# A two-helix minibinder on the helical face of GrpE

The surface this binder covers is a largely helical face of GrpE from a Marinimicrobia bacterium, with hydrophobic side chains down the middle and charged ones along the edges. The binder, 69 residues long, lays two helices across it.

Target sequence: MCADKVKNTSNDDIKQNGVQKKKDTMKSKPKAKDKKPGLKEQIGVLEDKYLRLKAEFDNFRRRKDKEVIQYLEYDGLQFIENILPIVDDFDRMLHATEKSDKGGNQDSIKEGAEMVYQKLVRFLADSEVKSFGETGEILNADLHDAMMTKTEVKRKDGEILEVFEKGYRYKDKVIRHAKVIVNKK

Starting binder: EEEEEEEELEAALEAVMRRIRVLLRRLERFLSIDAPSRPRYRRMLAILQEMIEVLEAFRDDLKRKERRR

A model of the two together, with the target as the first chain:
């Protein structure tokens, strides 16, 4: 029955080494509570404070950068939503000018407007925003808001007859319902 | 009748252009931020500027017609 057995488990091995070196430095109580540490100690204290301040500043910057990025992503969808009424207004004006042919350069202006409209449609598509709510579709409450009804004998019950505003979806999420006139038999 | 309809159209053009200019100012602020969506915002800015140019051309054409009458 040997204490050696126990000692063996503590062996140590464990230690070995670095521990012993450390204790030399630990045991010396600094006399001093010295009121004025040496230059090397003062430099060490300042370096620690600098590193802590730098870490705090870097963490603050990272947090602010993340907040800005989140705002930009959220605001990007809001910009698309804010543009949809402008798309509607632009489309309405294009149709209104088709009725009025009173300018010398009317054709050039209409051609330029159509080019800009197609760029806008393509931008929305590239942003995964697609329109819906075409004449001939069947009313779907998840996609369309029926503003009025009309009766057309030759059309299906619930068929969209006219479109006031196109609806839009971002990927699979509806961000605006189409506003339509539907057939009611 | 026709004069009143043109006046309403001119007012609508100005209202749309004002809304677009508000978006342009916000978008220009975001273009100063280095973020992954910056090219998309730059593309949107160009489109909005082109919309303003087209709307101004329509407005100017309407005013030219009014002066002839």
């Amino acid at each position: 029955m040997c204490a050696d057995k126990v000692k063996n488990t503590s062996n140590d091995d464990i230690k070995q080494n670095g521990v012993q070196k450390k204790k030399d430095t630990m045991k010396s109580k600094p006399k001093a509570k010295d009121k004025k540490p040496g230059l090397k100690e003062q430099i060490g204290v300042l370096e620690d404070k600098y590193l802590r301040l730098k870490a705090e500043f870097d963490n603050f910057r990272r947090r602010k950068d993340k907040e800005v990025i989140q705002y930009l992503e959220y605001d990007g969808l809001q910009f698309i939503e804010n543009i949809l009424p402008i798309v509607d207004d632009f489309d309405r004006m294009l149709h209104a000018t088709e009725k009025s042919d009173k300018g010398g350069n009317q054709d050039s202006i209409k051609e330029g407007a159509e080019m800009v409209y197609q760029k806008l449609v393509r931008f929305l598509a590239d942003s995964e925003v697609k329109s819906f709510g075409e004449t001939g579709e069947i009313l779907n409450a998840d996609l369309h808001d029926a503003m009025m009804t009309k009766t057309e004998v030759k059309r299906k019950d619930g068929e969209i007859l006219e479109v006031f505003e196109k609806g839009y979806r971002y990927k699979d999420k509806v961000i605006r319902h189409a506003k339509v006139i539907v057939n009611k038999k | 009748e026709e004069e009143e309809e043109e006046e309403e159209l001119e007012a609508a053009l100005e209202a749309v252009m004002r809304r677009i200019r508000v978006l342009l100012r916000r978008l220009e602020r975001f273009l100063s931020i280095d973020a992954p969506s910056r090219p998309r915002y730059r593309r949107m800015l160009a489109i909005l500027q082109e919309m303003i140019e087209v709307l101004e051309a329509f407005r100017d054409d309407l005013k030219r017609k009014e002066r002839r009458r």

All structures and binding effects here are computed, not measured. Substitutions always refer to the binder, and each trial builds on the running best, initially the starting design.

## Along the second helix

The first trial is A57T, where the binder's alanine rests against target I109. For this variant, the predicted affinity declines. Threonine still touches I109, but binder V54 leaves target F90, and binder R40 loses its hydrogen bond to target S127. A β-branched side chain may sit less comfortably in this helix.

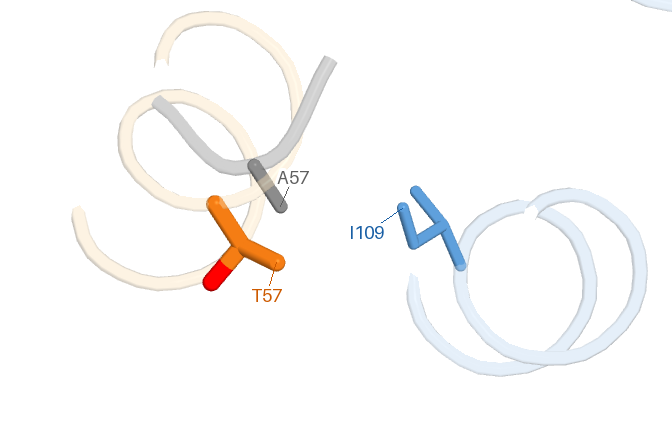
A57T beside target I109, with the old side chain gray, the new one orange and target residues blue. These views use one predicted model apiece and draw its polar contacts as dashes; the text goes by what most predictions agree on, which may be fewer bonds.

In M44F+L55F, the methionine starts out against target I83 and F123, the leucine against target F90 and M93. Grafting the pair onto the running best greatly loosens its predicted grip. No reliable binding pose emerges. The rings may crowd the interface, though neither can be blamed individually.

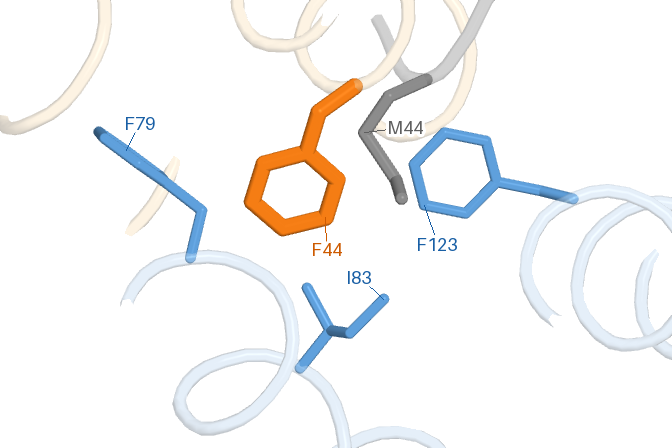
M44F with target F79, I83 and F123.

K65E reverses the charge of a lysine lying against target K102. On this prediction, it would make binding weaker. Although opposite charges might be expected to attract, the glutamate finds no stable partner, and binder F30 and R40 lose contacts far away. The local contacts offer no clear explanation.

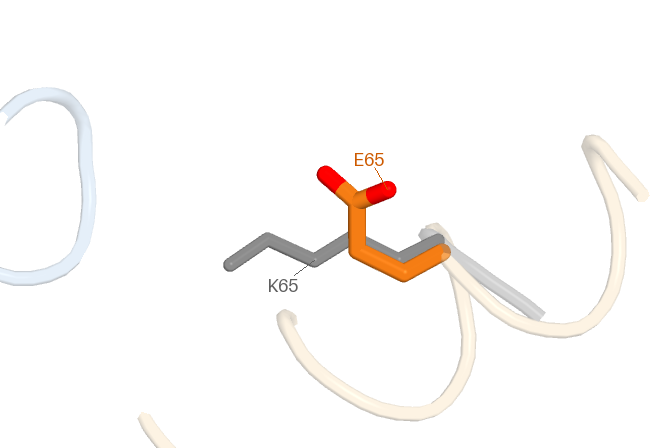
K65E, with the old binder laid onto the new pose and no target residue near enough to draw.

M51A trims a methionine that reaches target F90, V116 and L120. The computed affinity improves, and this variant becomes the running best. Alanine keeps only F90, while binder V54 gains target G112; binder R40 and Y41 lose hydrogen bonds, and I33 leaves target L72. Less bulk here probably lets the helix settle closer to the target.

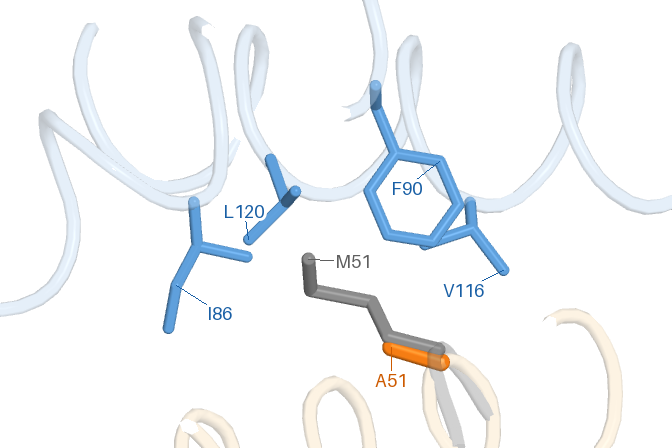
M51A with target I86, F90, V116 and L120.

## Around target F123

R43E replaces an arginine that leans on target F123 and forms a salt bridge with target D126. Grafting it onto the running best leaves the predicted grip about the same, so it is not kept. Glutamate retains F123 without the bridge, and binder R19 gains target I86. The bridge appears dispensable.

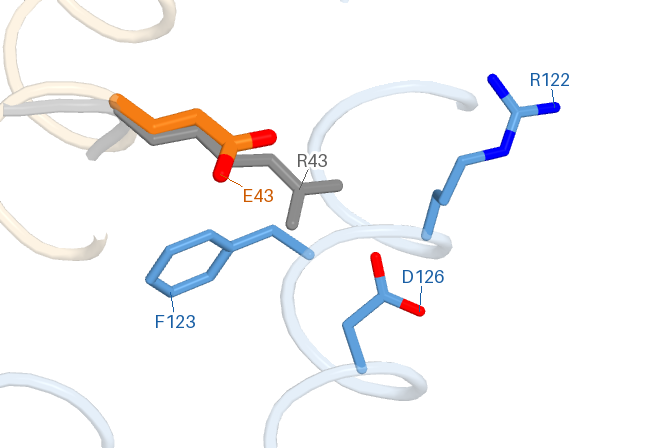
R43E with target R122, F123 and D126.

M44N puts a short amide in place of the methionine, which now touches target F79, I83 and F123. On this prediction, binding would be much weaker. The model cannot place the binder with confidence, plausibly because a polar group is costly to bury among these hydrophobic residues.

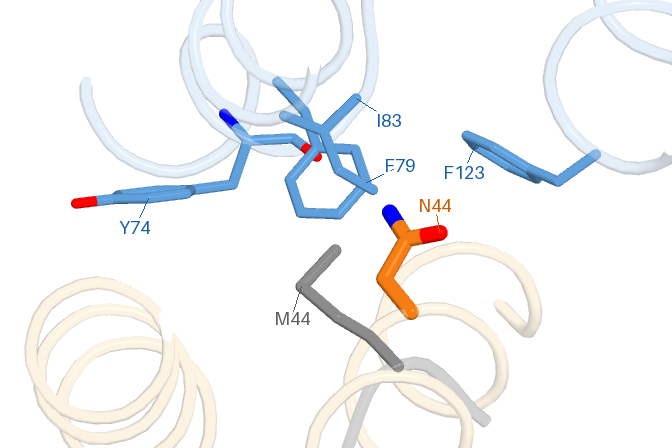
M44N with target Y74, F79, I83 and F123.

R43F returns to the arginine that meets target F123 and D126. For this variant, the predicted affinity falls. The ring makes no lasting contact; binder M44 gains target L120, but binder F30, I47 and E50 each lose a partner. Since glutamate is tolerated, this edge position seems to prefer a flexible polar side chain of either charge.

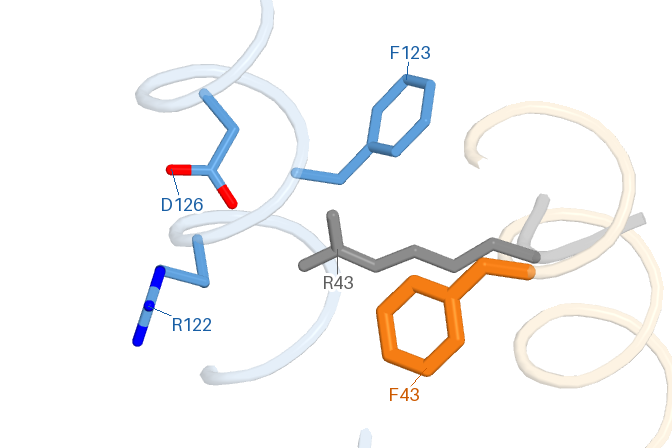
R43F with target R122, F123 and D126.

## The hydrophobic middle and its flanks

L55H changes the leucine lying on target F90 and M93. Adding it to the running best sharply loosens the modelled grip. No dependable pose remains. Histidine is polar and rigid, and together with the earlier pair containing L55F, this suggests that a ring fits poorly here.

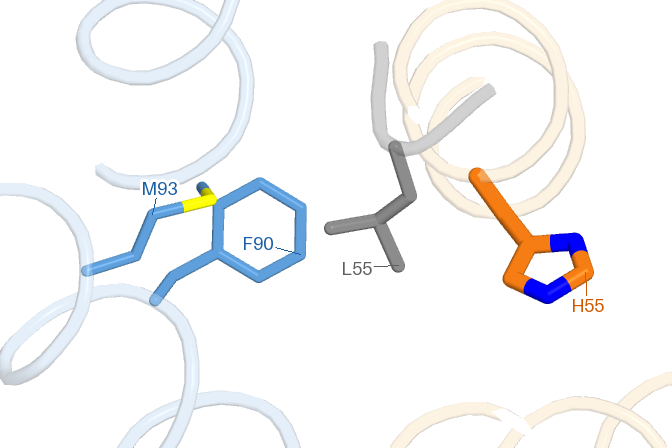
L55H with target F90 and M93, the variant laid onto the earlier design's pose.

On the first helix, I20F enlarges an isoleucine that contacts target I86. The prediction is for much weaker binding. Again the binder has no convincing placement. Both side chains are hydrophobic, so size or shape is the likely problem.

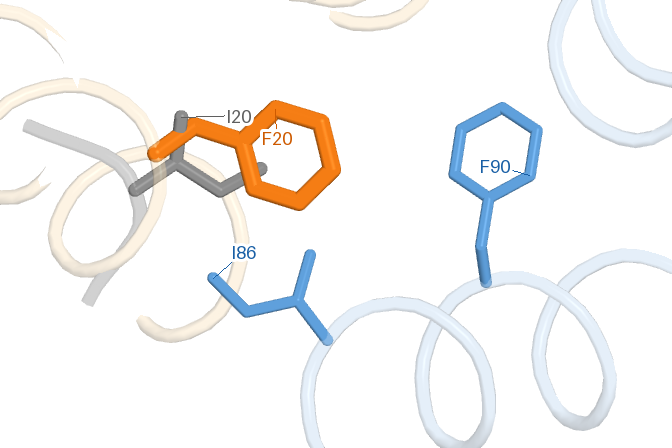
I20F with target I86 and F90.

F30R+I47M alters a phenylalanine on target F79 and an isoleucine on target K119, L120 and F123. For this variant, the computed affinity declines. Arginine keeps F79, while methionine gives up K119. Binder L9 and A12 gain contacts, but binder A51 leaves target F90. The binder may be shifting, and either substitution could be responsible.

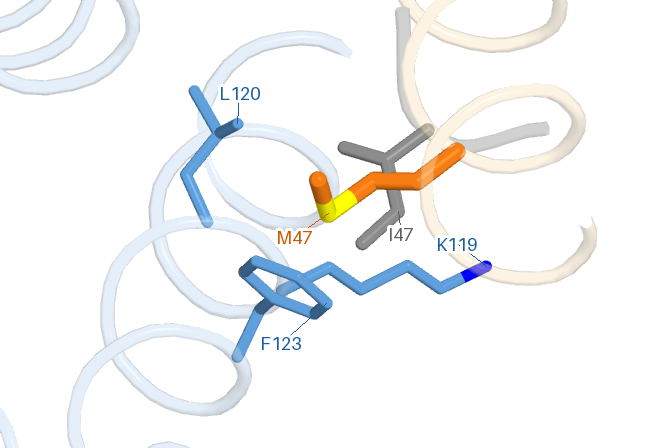
I47M with target K119, L120 and F123.

L27I+I47L swaps isomers at a leucine touching target F79 and at the same isoleucine on target K119, L120 and F123. Grafting these onto the running best greatly weakens its predicted hold. Both residues keep their partners, and a few contacts appear elsewhere, so the contacts do not explain the drop. Branching geometry may matter at one or both sites.

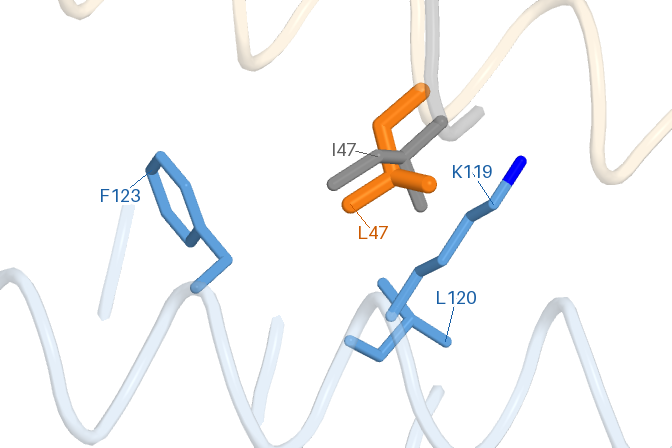
I47L with target K119, L120 and F123.

In A51R+R64K, the alanine sits on target F90 and the arginine only grazes target N105. On this prediction, the pair would make binding far weaker. No trustworthy pose is found. A long, charged side chain at 51, where trimming helped, is the likelier cause, but it is not tested alone.

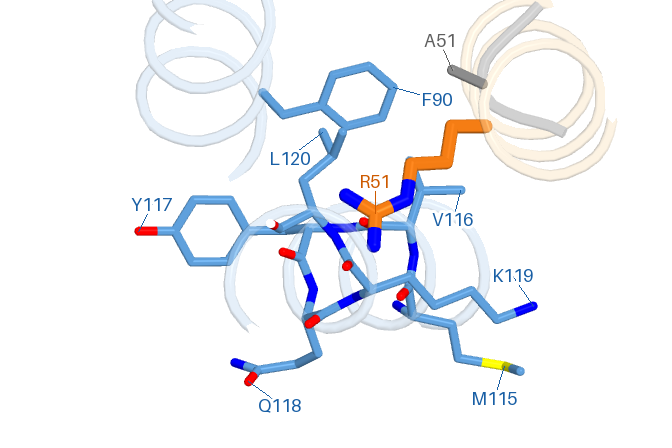
A51R with target F90 and M115 through L120, the variant laid onto the earlier design's pose.

L27V+F58W shortens the leucine on target F79 and enlarges a phenylalanine on target M93 and I109. The predicted affinity rises, and both substitutions join M51A in the running best. Valine makes no persistent contact, whereas tryptophan spans target M93, T97, I109 and A113. Binder L9 and L13 gain M93 as binder L55 loses it. The broader ring plausibly fills this patch better, though the valine may also contribute.

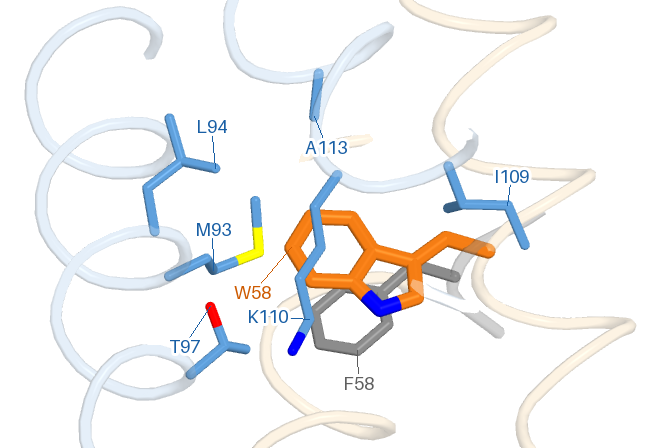
F58W with target M93, L94, T97, I109, K110 and A113.

## From the target's loop to F90

L13Q+Y41F changes a leucine on target M93 and a tyrosine that lies against target G76 and F79, hydrogen-bonding to the G76 backbone and to Q78. Grafting the pair onto the running best loosens its predicted grip. Glutamine still meets M93; phenylalanine touches target D75, G76 and F79 but forms neither hydrogen bond. The missing hydroxyl, the added polarity at 13, or both could account for this.

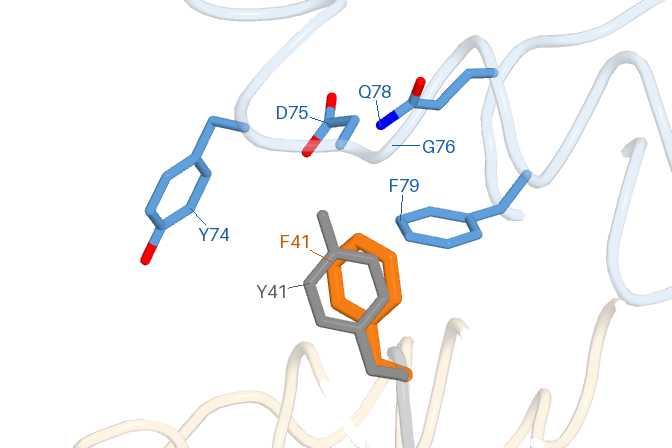
Y41F with target Y74, D75, G76, Q78 and F79.

A51L adds bulk to the alanine on target F90. On this prediction, it would weaken binding. Leucine reaches target F90, V116 and Y117, and binder W58 gains target K110, but binder E50 stops packing against target K119 and binder V54 leaves target G112. As with methionine, a larger side chain seems to prop the helix away despite touching more residues itself.

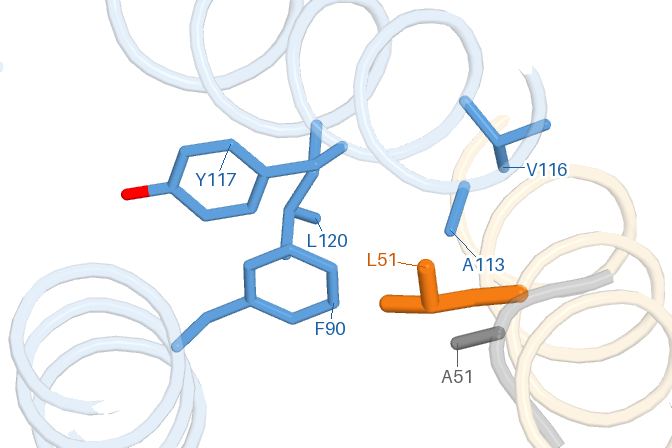
A51L with target F90, A113, V116, Y117 and L120.

## Around target I83

L23Y+M44F introduces rings at a leucine on target N82 and I83 and at the methionine on target I83 and F123. For this variant, the computed affinity drops steeply. Tyrosine trades I83 for target I86, phenylalanine adds target F79, and binder Y41 loses its hydrogen bond to the target's G76 backbone. Crowding is plausible, and both trials containing M44F fare badly, although neither isolates it.

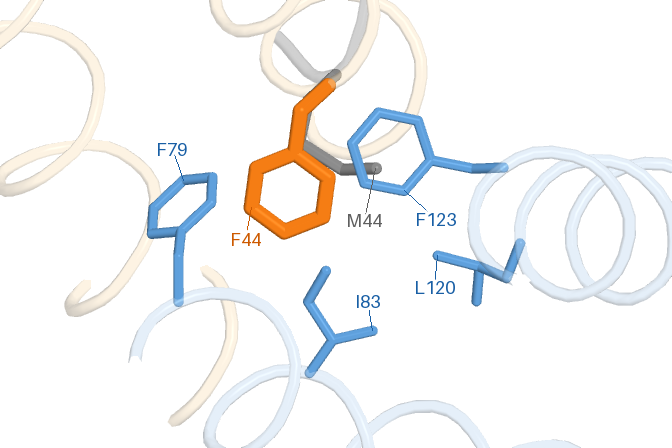
M44F with target F79, I83, L120 and F123.

L23K places a charge at that same leucine on target N82 and I83. Added to the running best, it loosens the modelled grip. Like tyrosine, lysine keeps N82 and exchanges I83 for I86. Binder L55 regains target M93, but binder L9 and L13 lose it, and binder R19 leaves target P85. A compact hydrophobic side chain probably covers I83 best.

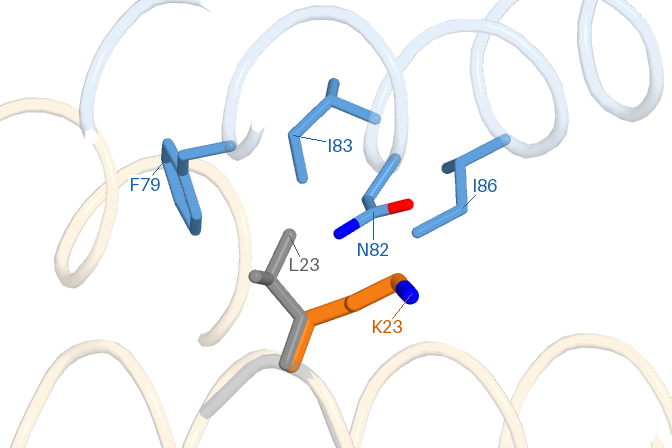
L23K with target F79, N82, I83 and I86.

## What this surface wants

The best design overall is M51A+L27V+F58W, predicted to bind far better than the start, with a confidently modelled interface.

Final binder: EEEEEEEELEAALEAVMRRIRVLLRRVERFLSIDAPSRPRYRRMLAILQEAIEVLEAWRDDLKRKERRR

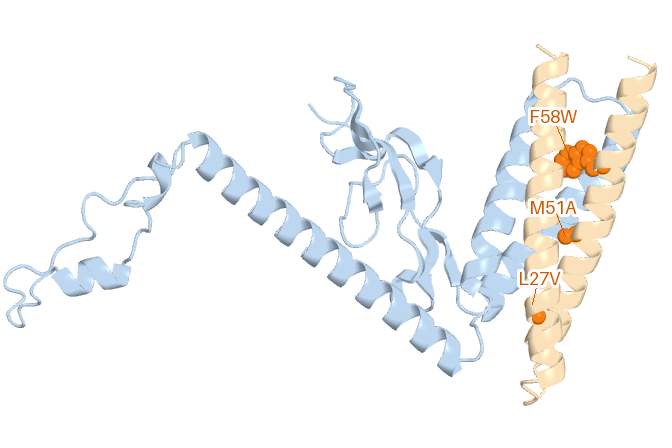
The final complex, with the target pale blue, the binder pale orange and side chains that differ from the start as orange spheres.

The predictions favor a closely fitted hydrophobic middle: binder I20 on target I86, L23 on target I83, M44 and I47 around target F123, and L55 on target F90. Binder position 51, also facing F90, does best small, as does 57 beside target I109. There appears to be room for tryptophan at binder 58, between target M93 and I109, though it is tested only alongside valine at 27.

At the edges, the favored design keeps binder Y41 hydrogen-bonded to the target's loop and lysine at 65. It also has salt bridges from binder R19 to target D89 and from binder E50 to target K119, neither tested directly. Binder position 43 accepts arginine or glutamate but fares worse with phenylalanine.

The predictions argue against rings at binder 20 and 55, and probably 44; against polar side chains at 23, 44 and 55; and against bulk at 51. On this surface, fit seems to matter more than how many neighbors a side chain touches.